The surface that the binder covers combines the edge of a β-sheet, glycine-rich loops with exposed backbone, and flanking helices that bear charged side chains. It belongs to the target, a dinitrogenase iron-molybdenum cofactor biosynthesis domain-containing protein from Mobiluncus. The binder is a helical minibinder of 81 residues. All structures and binding outcomes described here are computed predictions, not experimental measurements.

Target sequence: MDMKLDIRSRNVATGELMNAAEEAQWLRNQLAPHAPAPTQALVVAVNVDGTTVGGGLGRAREIAVASVTPDGKLSQWRVEGVGWDVWHDQGPHGSHHGRIVSFMRENQVSVVVSGHAGPPMVRTLLKLGILPVLGVGGDAQDAARSAAAEYREMLAQSAG

Starting binder sequence: SSSIFFAFENMSDALIHLYVALSKFLRKFFKKNNIDVEGQRKLRILMYRIILKLANNDFDVDEDEDIKEFLKLAKEAVKKQ

Structure prediction before any mutation:
């Protein structure tokens, strides 16, 4: 099978593929209206399985929520029992998806860390100005610090 | 520049599905080899650079620096186990 993937974004006005600077600026424009001031802490949500990053976001039993300062200090780490695994199995998926979104909004989450999340969830998080950091394993608190640093690095880059 | 990683917010459905599928694969690889969070980030970024090159069919696999670095880091991680 000879398939070409066109994974770059297109400028809707011109139809031309975006270059790296245009992509960075476009992403920054999606995140910046929701971003806290650079001197403020970021709120990071982590799908946790004990002390490690859990698997699927949509089936999370617990979500850790914490603040990460500009210098990388983690604070106010609290673990919320969300039971999304039960809700996933028992309710309409649209209702379940909305519960996850409501949690993120209520906690003013800027960054979500999980092992996995489905494509509809990724699209929704991005539309809300929330950065999904997926494919993560290992220590949950380390993952939160790393994800916050990634978010700040992305926003600190000027497109001009 | 982190442009590859940043393209996902307004990406085509194909790119979002690829990100999701690769994230599942990478998570398994990282857990099996006990790769720390910072190493995970480095390998993830390199993999996206390689995928963009494959999508455009515009690179020399044997000489590509991102492939060399990915393989170097991945091999080092496996040897530590």
């Amino acid at each position: 099978m000879d398939m070409k993937l066109d994974i770059r974004s297109r400028n809707v006005a011109t139809g031309e593929l975006m270059n790296a600077a245009e992509e960075a600026q476009w992403l920054r424009n999606q995140l910046a209206p929701h971003a806290p001031a650079p001197t403020q802490a970021l709120v990071v949500a982590v799908n946790v399985d004990g002390t490690t990053v859990g698997g699927g976001l949509g089936r999370a039993r617990e979500i850790a929520v914490a603040s990460v300062t500009p210098d990388g200090k983690l604070s106010q780490w609290r673990v919320e029992g969300v039971g999304w695994d039960v809700w996933h199995d028992q309710g309409p998926h649209g209702s379940h998806h909305g519960r996850i979104v409501s949690f993120m909004r209520e906690n003013q989450v800027s960054v979500v860390v999980s092992g996995h999340a489905g494509p509809p969830m990724v699209r929704t998080l991005l539309k809300l100005g929330i950065l999904p950091v997926l494919g993560v394993g290992g220590d949950a608190q380390d993952a939160a610090r790393s994800a916050a640093a990634e978010y700040r690095e992305m926003l600190a880059q000027s497109a001009g | 520049s982190s442009s590859i990683f940043f393209a996902f917010e307004n990406m085509s459905d194909a790119l979002i599905h690829l990100y999701v599928a690769l994230s599942k694969f990478l998570r398994k690889f990282f857990k099996k080899n006990n790769i720390d969070v910072e190493g995970q980030r480095k390998l993830r970024i390199l993999m996206y650079r390689i995928i963009l090159k494959l999508a455009n069919n515009d690179f020399d696999v044997d000489e590509d620096e991102d492939i060399k670095e990915f393989l170097k880091l991945a091999k080092e991680a496996v040897k530590k186990q």

In the starting design, binder helix 2 lays Ile16, His17 and Val20 against target Pro119, while its Asp13 forms a salt bridge with target Arg123. Binder Tyr19 and Arg27 hydrogen-bond to the target backbone, and Arg44 in helix 3 pairs with target Glu150. Every mutation is made in the binder, on the running best.

With Ser3 to Asn, Ile4 to Met and Tyr48 to Arg, the binder is predicted to grip the target better. Positions 3 and 4, in helix 1, make no lasting contact before or after. In helix 3, where Tyr48 was also unengaged, Arg48 forms a salt bridge with target Glu150 and lies against Met154, and the binder shifts. The new charge pair is the likeliest source of the gain, although it is not tested alone. All three mutations are carried forward.

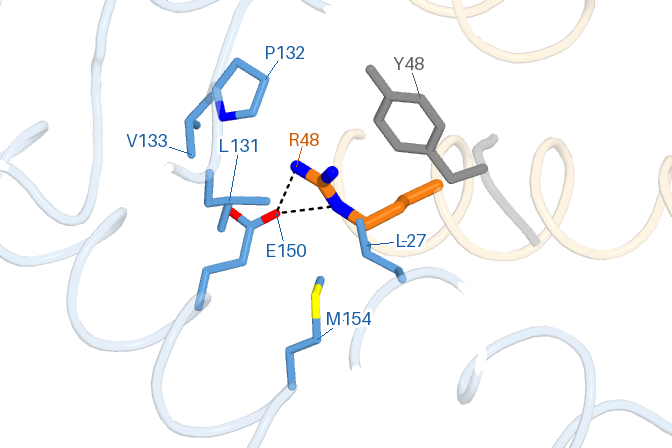
Tyr48 to Arg near target Glu150 and Met154, with the old binder laid onto the new pose, the old side chain gray, the new one orange and target residues blue. These views use one predicted model apiece and draw its polar contacts as dashes; only those that persist from model to model count as bonds in the text.

Carrying Arg48 to His and Ala55 to Gly, the binder is expected to attach far less firmly. No reliable placement emerges, so there are no new contacts to interpret. Histidine, short and mostly neutral, would be a poor partner for target Glu150. Ala55 only grazed target Met18, but glycine could loosen helix 3, so either mutation may contribute.

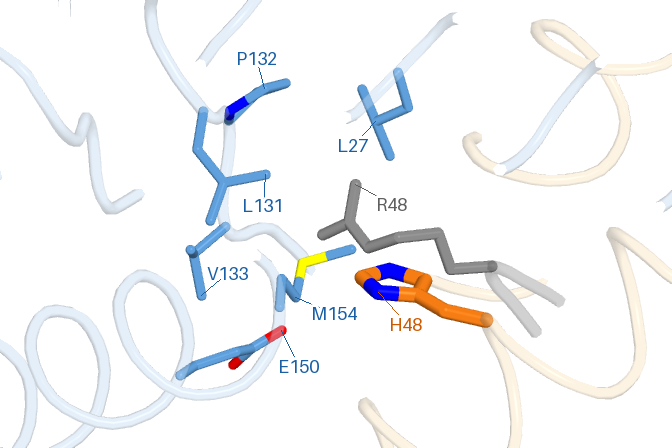
Arg48 to His, with target Leu131, Glu150 and Met154.

For Phe8 to Leu, Tyr19 to Phe and Asn56 to Arg, the computed verdict on binding is unfavorable. Phe8 in helix 1 rested on target Leu5, whereas Leu8 merely brushes target Trp26. Position 56 in helix 3 trades a faint touch on target Met18 for contact with Asn19. Phe19 loses the tyrosine's hydrogen bonds to the backbone of target Pro132 and Leu134, a plausible cost, though the other mutations and a shifted pose cloud the attribution.

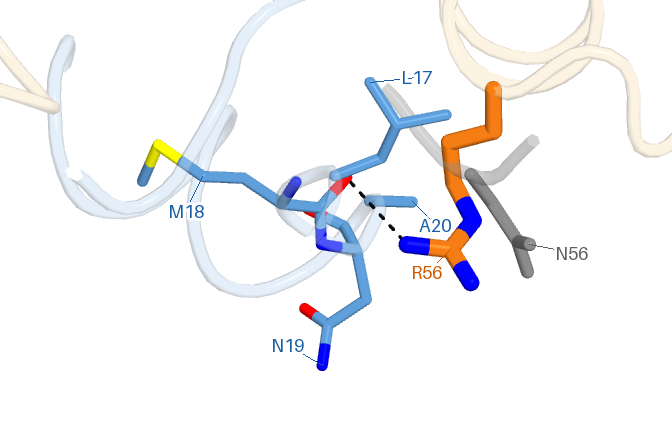
Asn56 to Arg near target Met18 and Asn19, with the old binder laid onto the new pose.

The mutant with Phe8 to Trp and Asn56 to Ser has a predicted affinity similar to that of the running best. The larger ring leaves target Leu5 for Met18 and Trp26, and the serine settles against target Asn19 and Ala20. Further contacts form with this N-terminal part of the target, apparently to no net benefit, and neither mutation is kept.

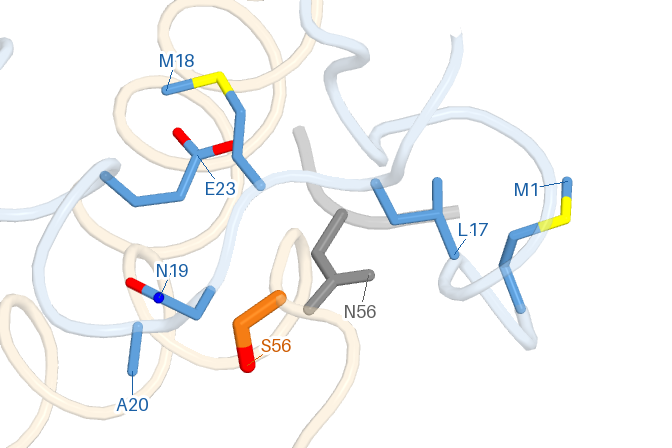
Asn56 to Ser, with target Met18, Asn19 and Ala20.

Set against the running best, the Val37 to Arg mutant comes out ahead in modelled affinity. Valine, in helix 3, touched only target Asp142. Arginine lies along target Asp142, Ala143 and Ser146 and hydrogen-bonds to the backbone of Gly137 and Asp139. Its long reach and hydrogen-bond donors appear well suited to the carbonyls of this loop, even though the accompanying shift costs binder Tyr19 and Arg27 some backbone bonds. Arg37 joins the running best.

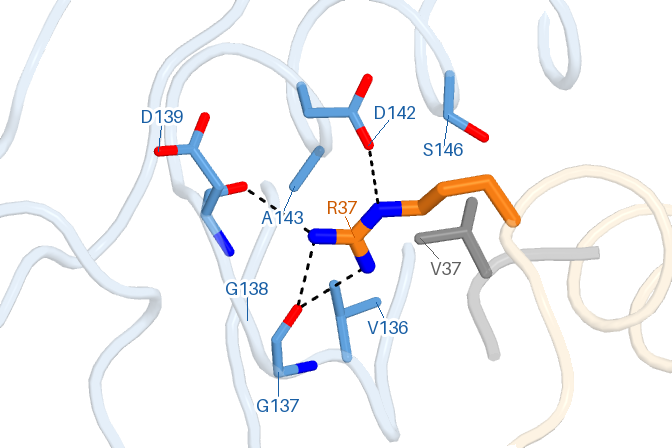
Val37 to Arg, with target Gly137, Asp139, Asp142, Ala143 and Ser146.

The mutant with Asn3 to Ser and Asp13 to Tyr is computed to bind about as strongly as the running best. Position 3 stays clear of the target. In helix 2, Tyr13 replaces the salt bridge to target Arg123 with packing against the same residue. This suggests that an aromatic ring can stand in for the charge pair, but neither mutation is retained.

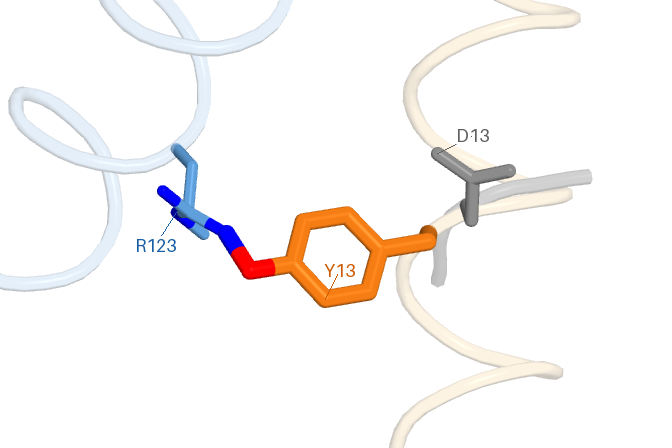
Asp13 to Tyr, with target Arg123.

With Met11 to Glu, Tyr19 to Phe and Arg48 to His, the predicted grip is far worse. Met11, in the loop after helix 1, lay against target Ile7, Arg8, Ser9 and Trp26, while glutamate scarcely reaches target Met18. Phe19 keeps its packing but cannot hydrogen-bond to target Pro132. His48 touches target Leu27 and Met154 without bridging to Glu150. The pose moves and the losses cannot be separated, although both mutants containing His48 fare very poorly.

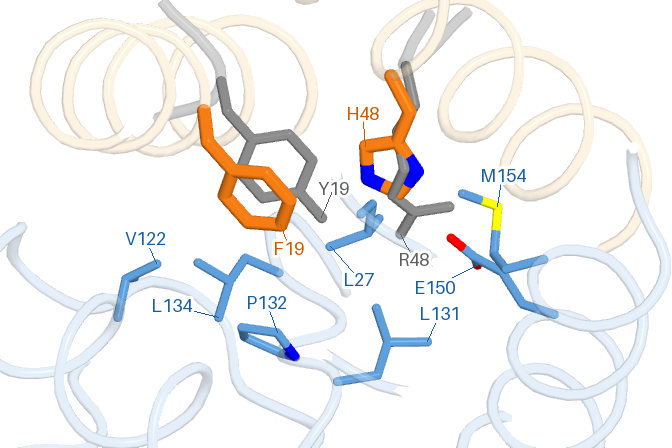
Arg48 to His and Tyr19 to Phe, with target Pro132, Leu134, Glu150 and Met154.

Carrying Ala7 to Pro and Arg37 to Glu, the binder is expected to attach less firmly. Proline loses the alanine's contact with target Arg10 and may distort helix 1. Glu37 hydrogen-bonds to target Ser146, but gives up the backbone bonds to Gly137 and Asp139 and places a negative charge beside target Asp142. Either change could explain the decline.

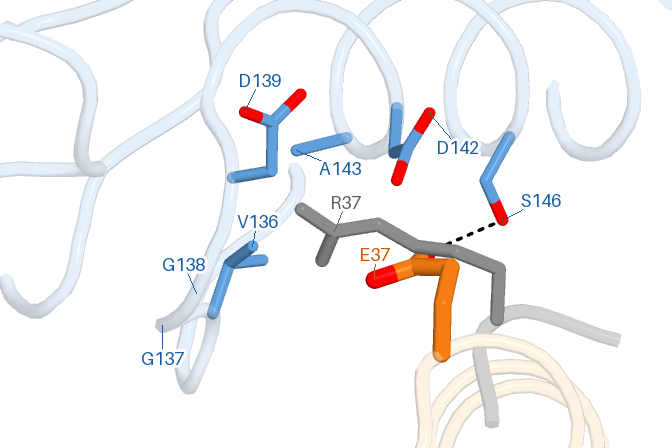
Arg37 to Glu, with target Gly137, Asp139, Asp142 and Ser146.

For Asn3 to Met, Phe5 to Trp and Ser23 to Val, the computed verdict is strongly unfavorable, and the binder's placement is too uncertain to describe. Of the original residues, only Ser23 in helix 2 consistently touched the target, at Leu134. A β-branched valine might crowd that spot or weaken the helix, but the two helix 1 mutations cannot be excluded.

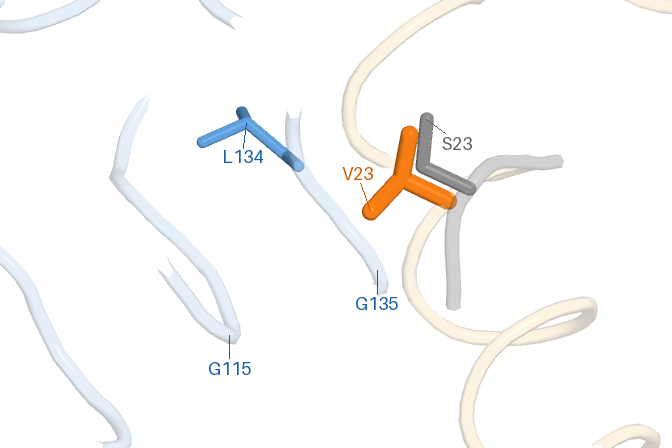
Ser23 to Val, with target Gly115, Leu134 and Gly135.

The Phe5 to Tyr mutant has a lower predicted affinity than the running best. Neither ring holds a stable contact with the target. Elsewhere, binder Leu52 gains contact with target Leu27 and binder Arg41 loses target Ala149, but these small changes do not explain the result.

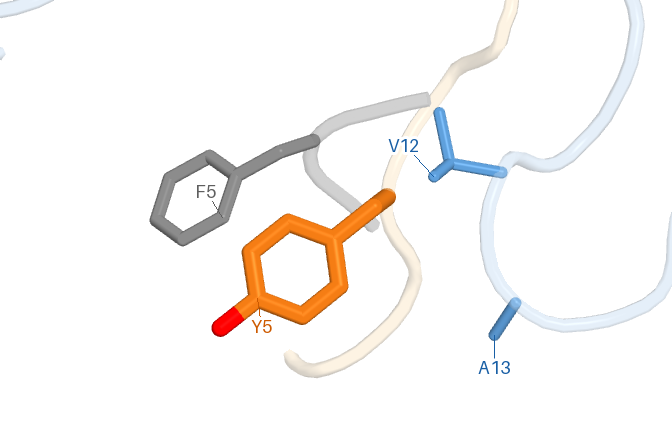
Phe5 to Tyr, with target Val12 and Ala13.

The mutant with Met11 to Leu and Val61 to Ile comes out ahead in modelled affinity. The pose changes, and position 11 leaves the target's N-terminal region to make a backbone hydrogen bond with target Arg123. In helix 1, Phe8 now lies against target Leu126 and Met154, and the backbone of Glu9 bonds to target Lys127. Position 61, in a loop, stays off the interface. The gain seems to reflect this reseating of helix 1 more than any contact of the new side chains. Neither mutation can be credited alone, and both are carried forward.

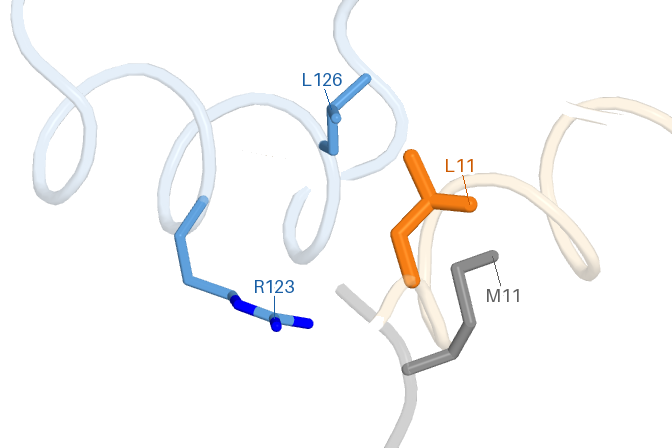
Met11 to Leu near target Arg123 and Leu126, with the old binder laid onto the new pose.

The Asn56 to Arg mutant is computed to bind far more weakly than the running best. Asn56 had no regular partner in this pose, and arginine gains a salt bridge with target Glu23. However, the binder shifts, parting its Phe8 from target Met154 and its Glu9 from target Lys127. An attractive charge pair at the periphery may thus draw the binder away from more valuable contacts.

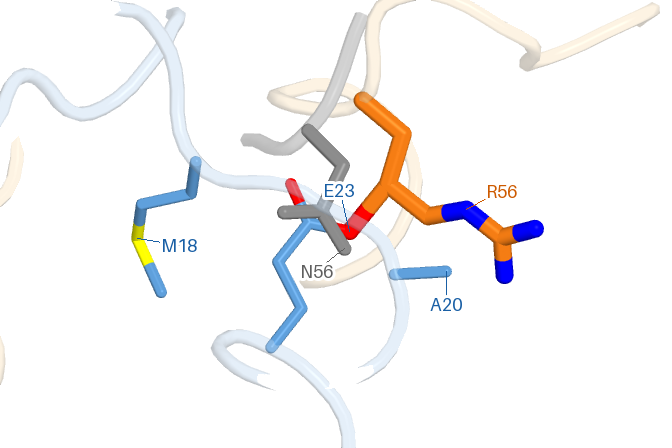
Asn56 to Arg near target Met18, Ala20 and Glu23, with the old binder laid onto the new pose.

With Tyr19 to Phe alone, the binder is predicted to grip the target worse. The ring lies against target Val122, Pro132 and Leu134, but the hydrogen bond to the Pro132 backbone is gone, and some helix 1 contacts lapse as the pose moves. Since only the hydroxyl is removed, it probably helps fix the binder on the target strand in a way that packing cannot.

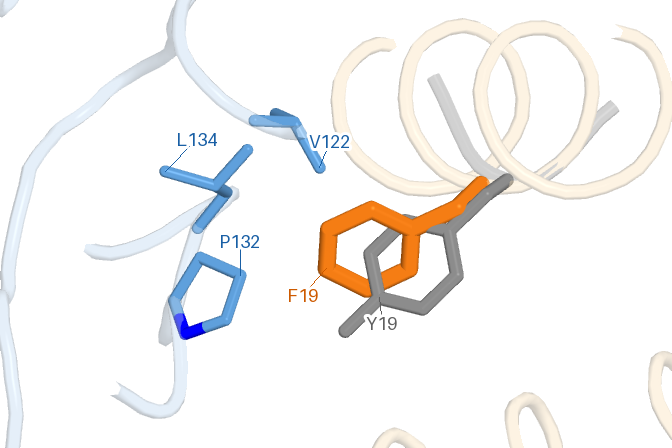
Tyr19 to Phe near target Val122, Pro132 and Leu134, with the old binder laid onto the new pose.

Carrying Phe5 to Leu, the binder is expected to attach less firmly. Neither residue touches the target persistently, so the contacts again leave the loss unexplained. Tyrosine and leucine both fall short here, which hints that the shape of phenylalanine matters to the seating of helix 1.

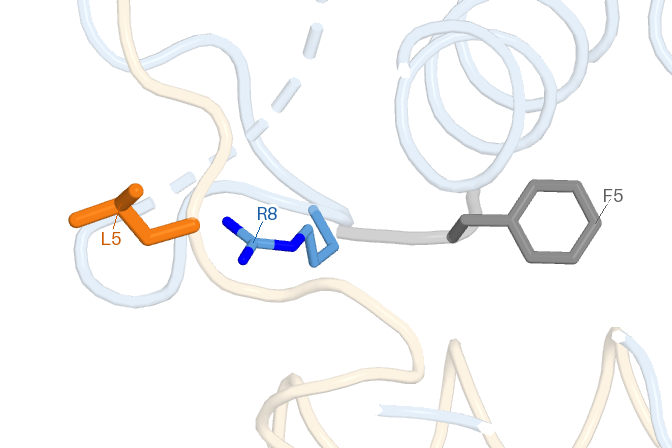
Phe5 to Leu near target Arg8, with the old binder laid onto the new pose.

For Arg48 to Lys and Arg49 to Thr, the computed verdict is unfavorable. Lys48 preserves the salt bridge with target Glu150 and the contacts with Leu131 and Met154. The shorter Thr49 loses a hydrogen bond to target Gln157, and the pose shifts. That bond is the clearest local loss, although lysine may also be an imperfect substitute for arginine.

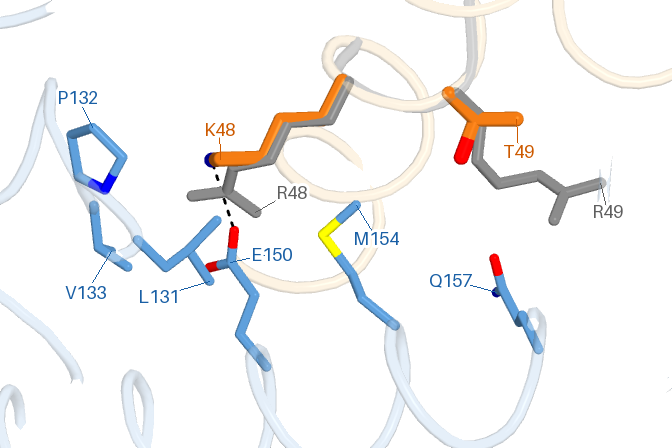
Arg48 to Lys and Arg49 to Thr near target Glu150, Met154 and Gln157, with the old binder laid onto the new pose.

The Glu9 to Ala mutant has a higher predicted affinity than the running best. The hydrogen bond to target Lys127 survives because it uses the binder's backbone. Binder Phe5 gains contact with target Gly129, and binder Arg41 now rests against target Ser146. Alanine, small and favorable to helices, may let helix 1 sit more snugly. The mutation is kept.

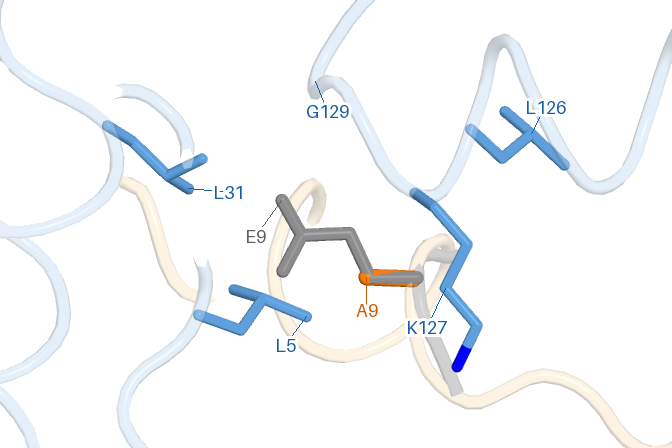
Glu9 to Ala, with target Leu126, Lys127 and Gly129.

This mutant is the best design overall and is predicted to bind far better than the starting design. It carries Ser3 to Asn, Ile4 to Met, Glu9 to Ala, Met11 to Leu, Val37 to Arg, Tyr48 to Arg and Val61 to Ile, and its interface is modelled with confidence.

Final binder sequence: SSNMFFAFANLSDALIHLYVALSKFLRKFFKKNNIDREGQRKLRILMRRIILKLANNDFDIDEDEDIKEFLKLAKEAVKKQ

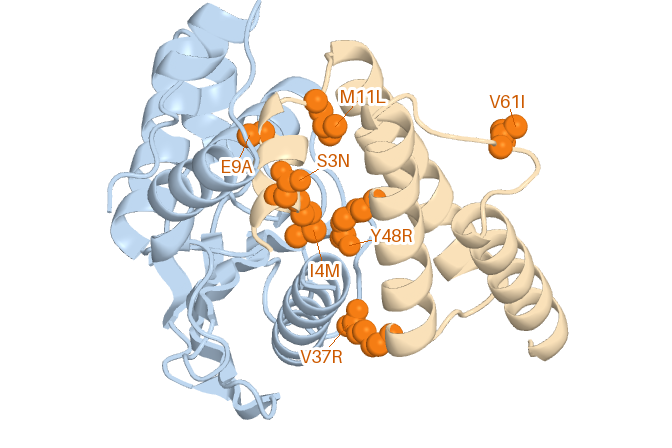
The whole final complex, with the target pale blue, the binder pale orange and side chains that differ from the start as orange spheres.

The predictions favor a binder that engages this target with three helices. Helix 1 supplies nonpolar side chains: Met4, Phe5, Phe6 and Phe8 cover a patch that includes target Leu27, Leu31, Leu126, Met154 and Leu155. Alanine is preferred to glutamate at binder position 9, which, like position 11, bonds through its backbone. Helix 2 sets hydrophobic Ile16 and Val20 against target Pro119 and Val122, and is best served by tyrosine at position 19, whose hydroxyl reaches the target strand. Its position 13 appears to accept either an acid or an aromatic ring. Helix 3 is favored with long, positively charged side chains: Arg37 for the target's Gly137 loop and Asp142, Arg44 and Arg48 for target Glu150, and probably Arg49 for target Gln157.

The predictions disfavor removing the binder's Tyr19 hydroxyl, replacing Phe5 with tyrosine or leucine, and placing arginine at position 56, despite the salt bridge it can make. On the weaker evidence of combined mutations, they also count against histidine at 48, glutamate at 37 and valine at 23.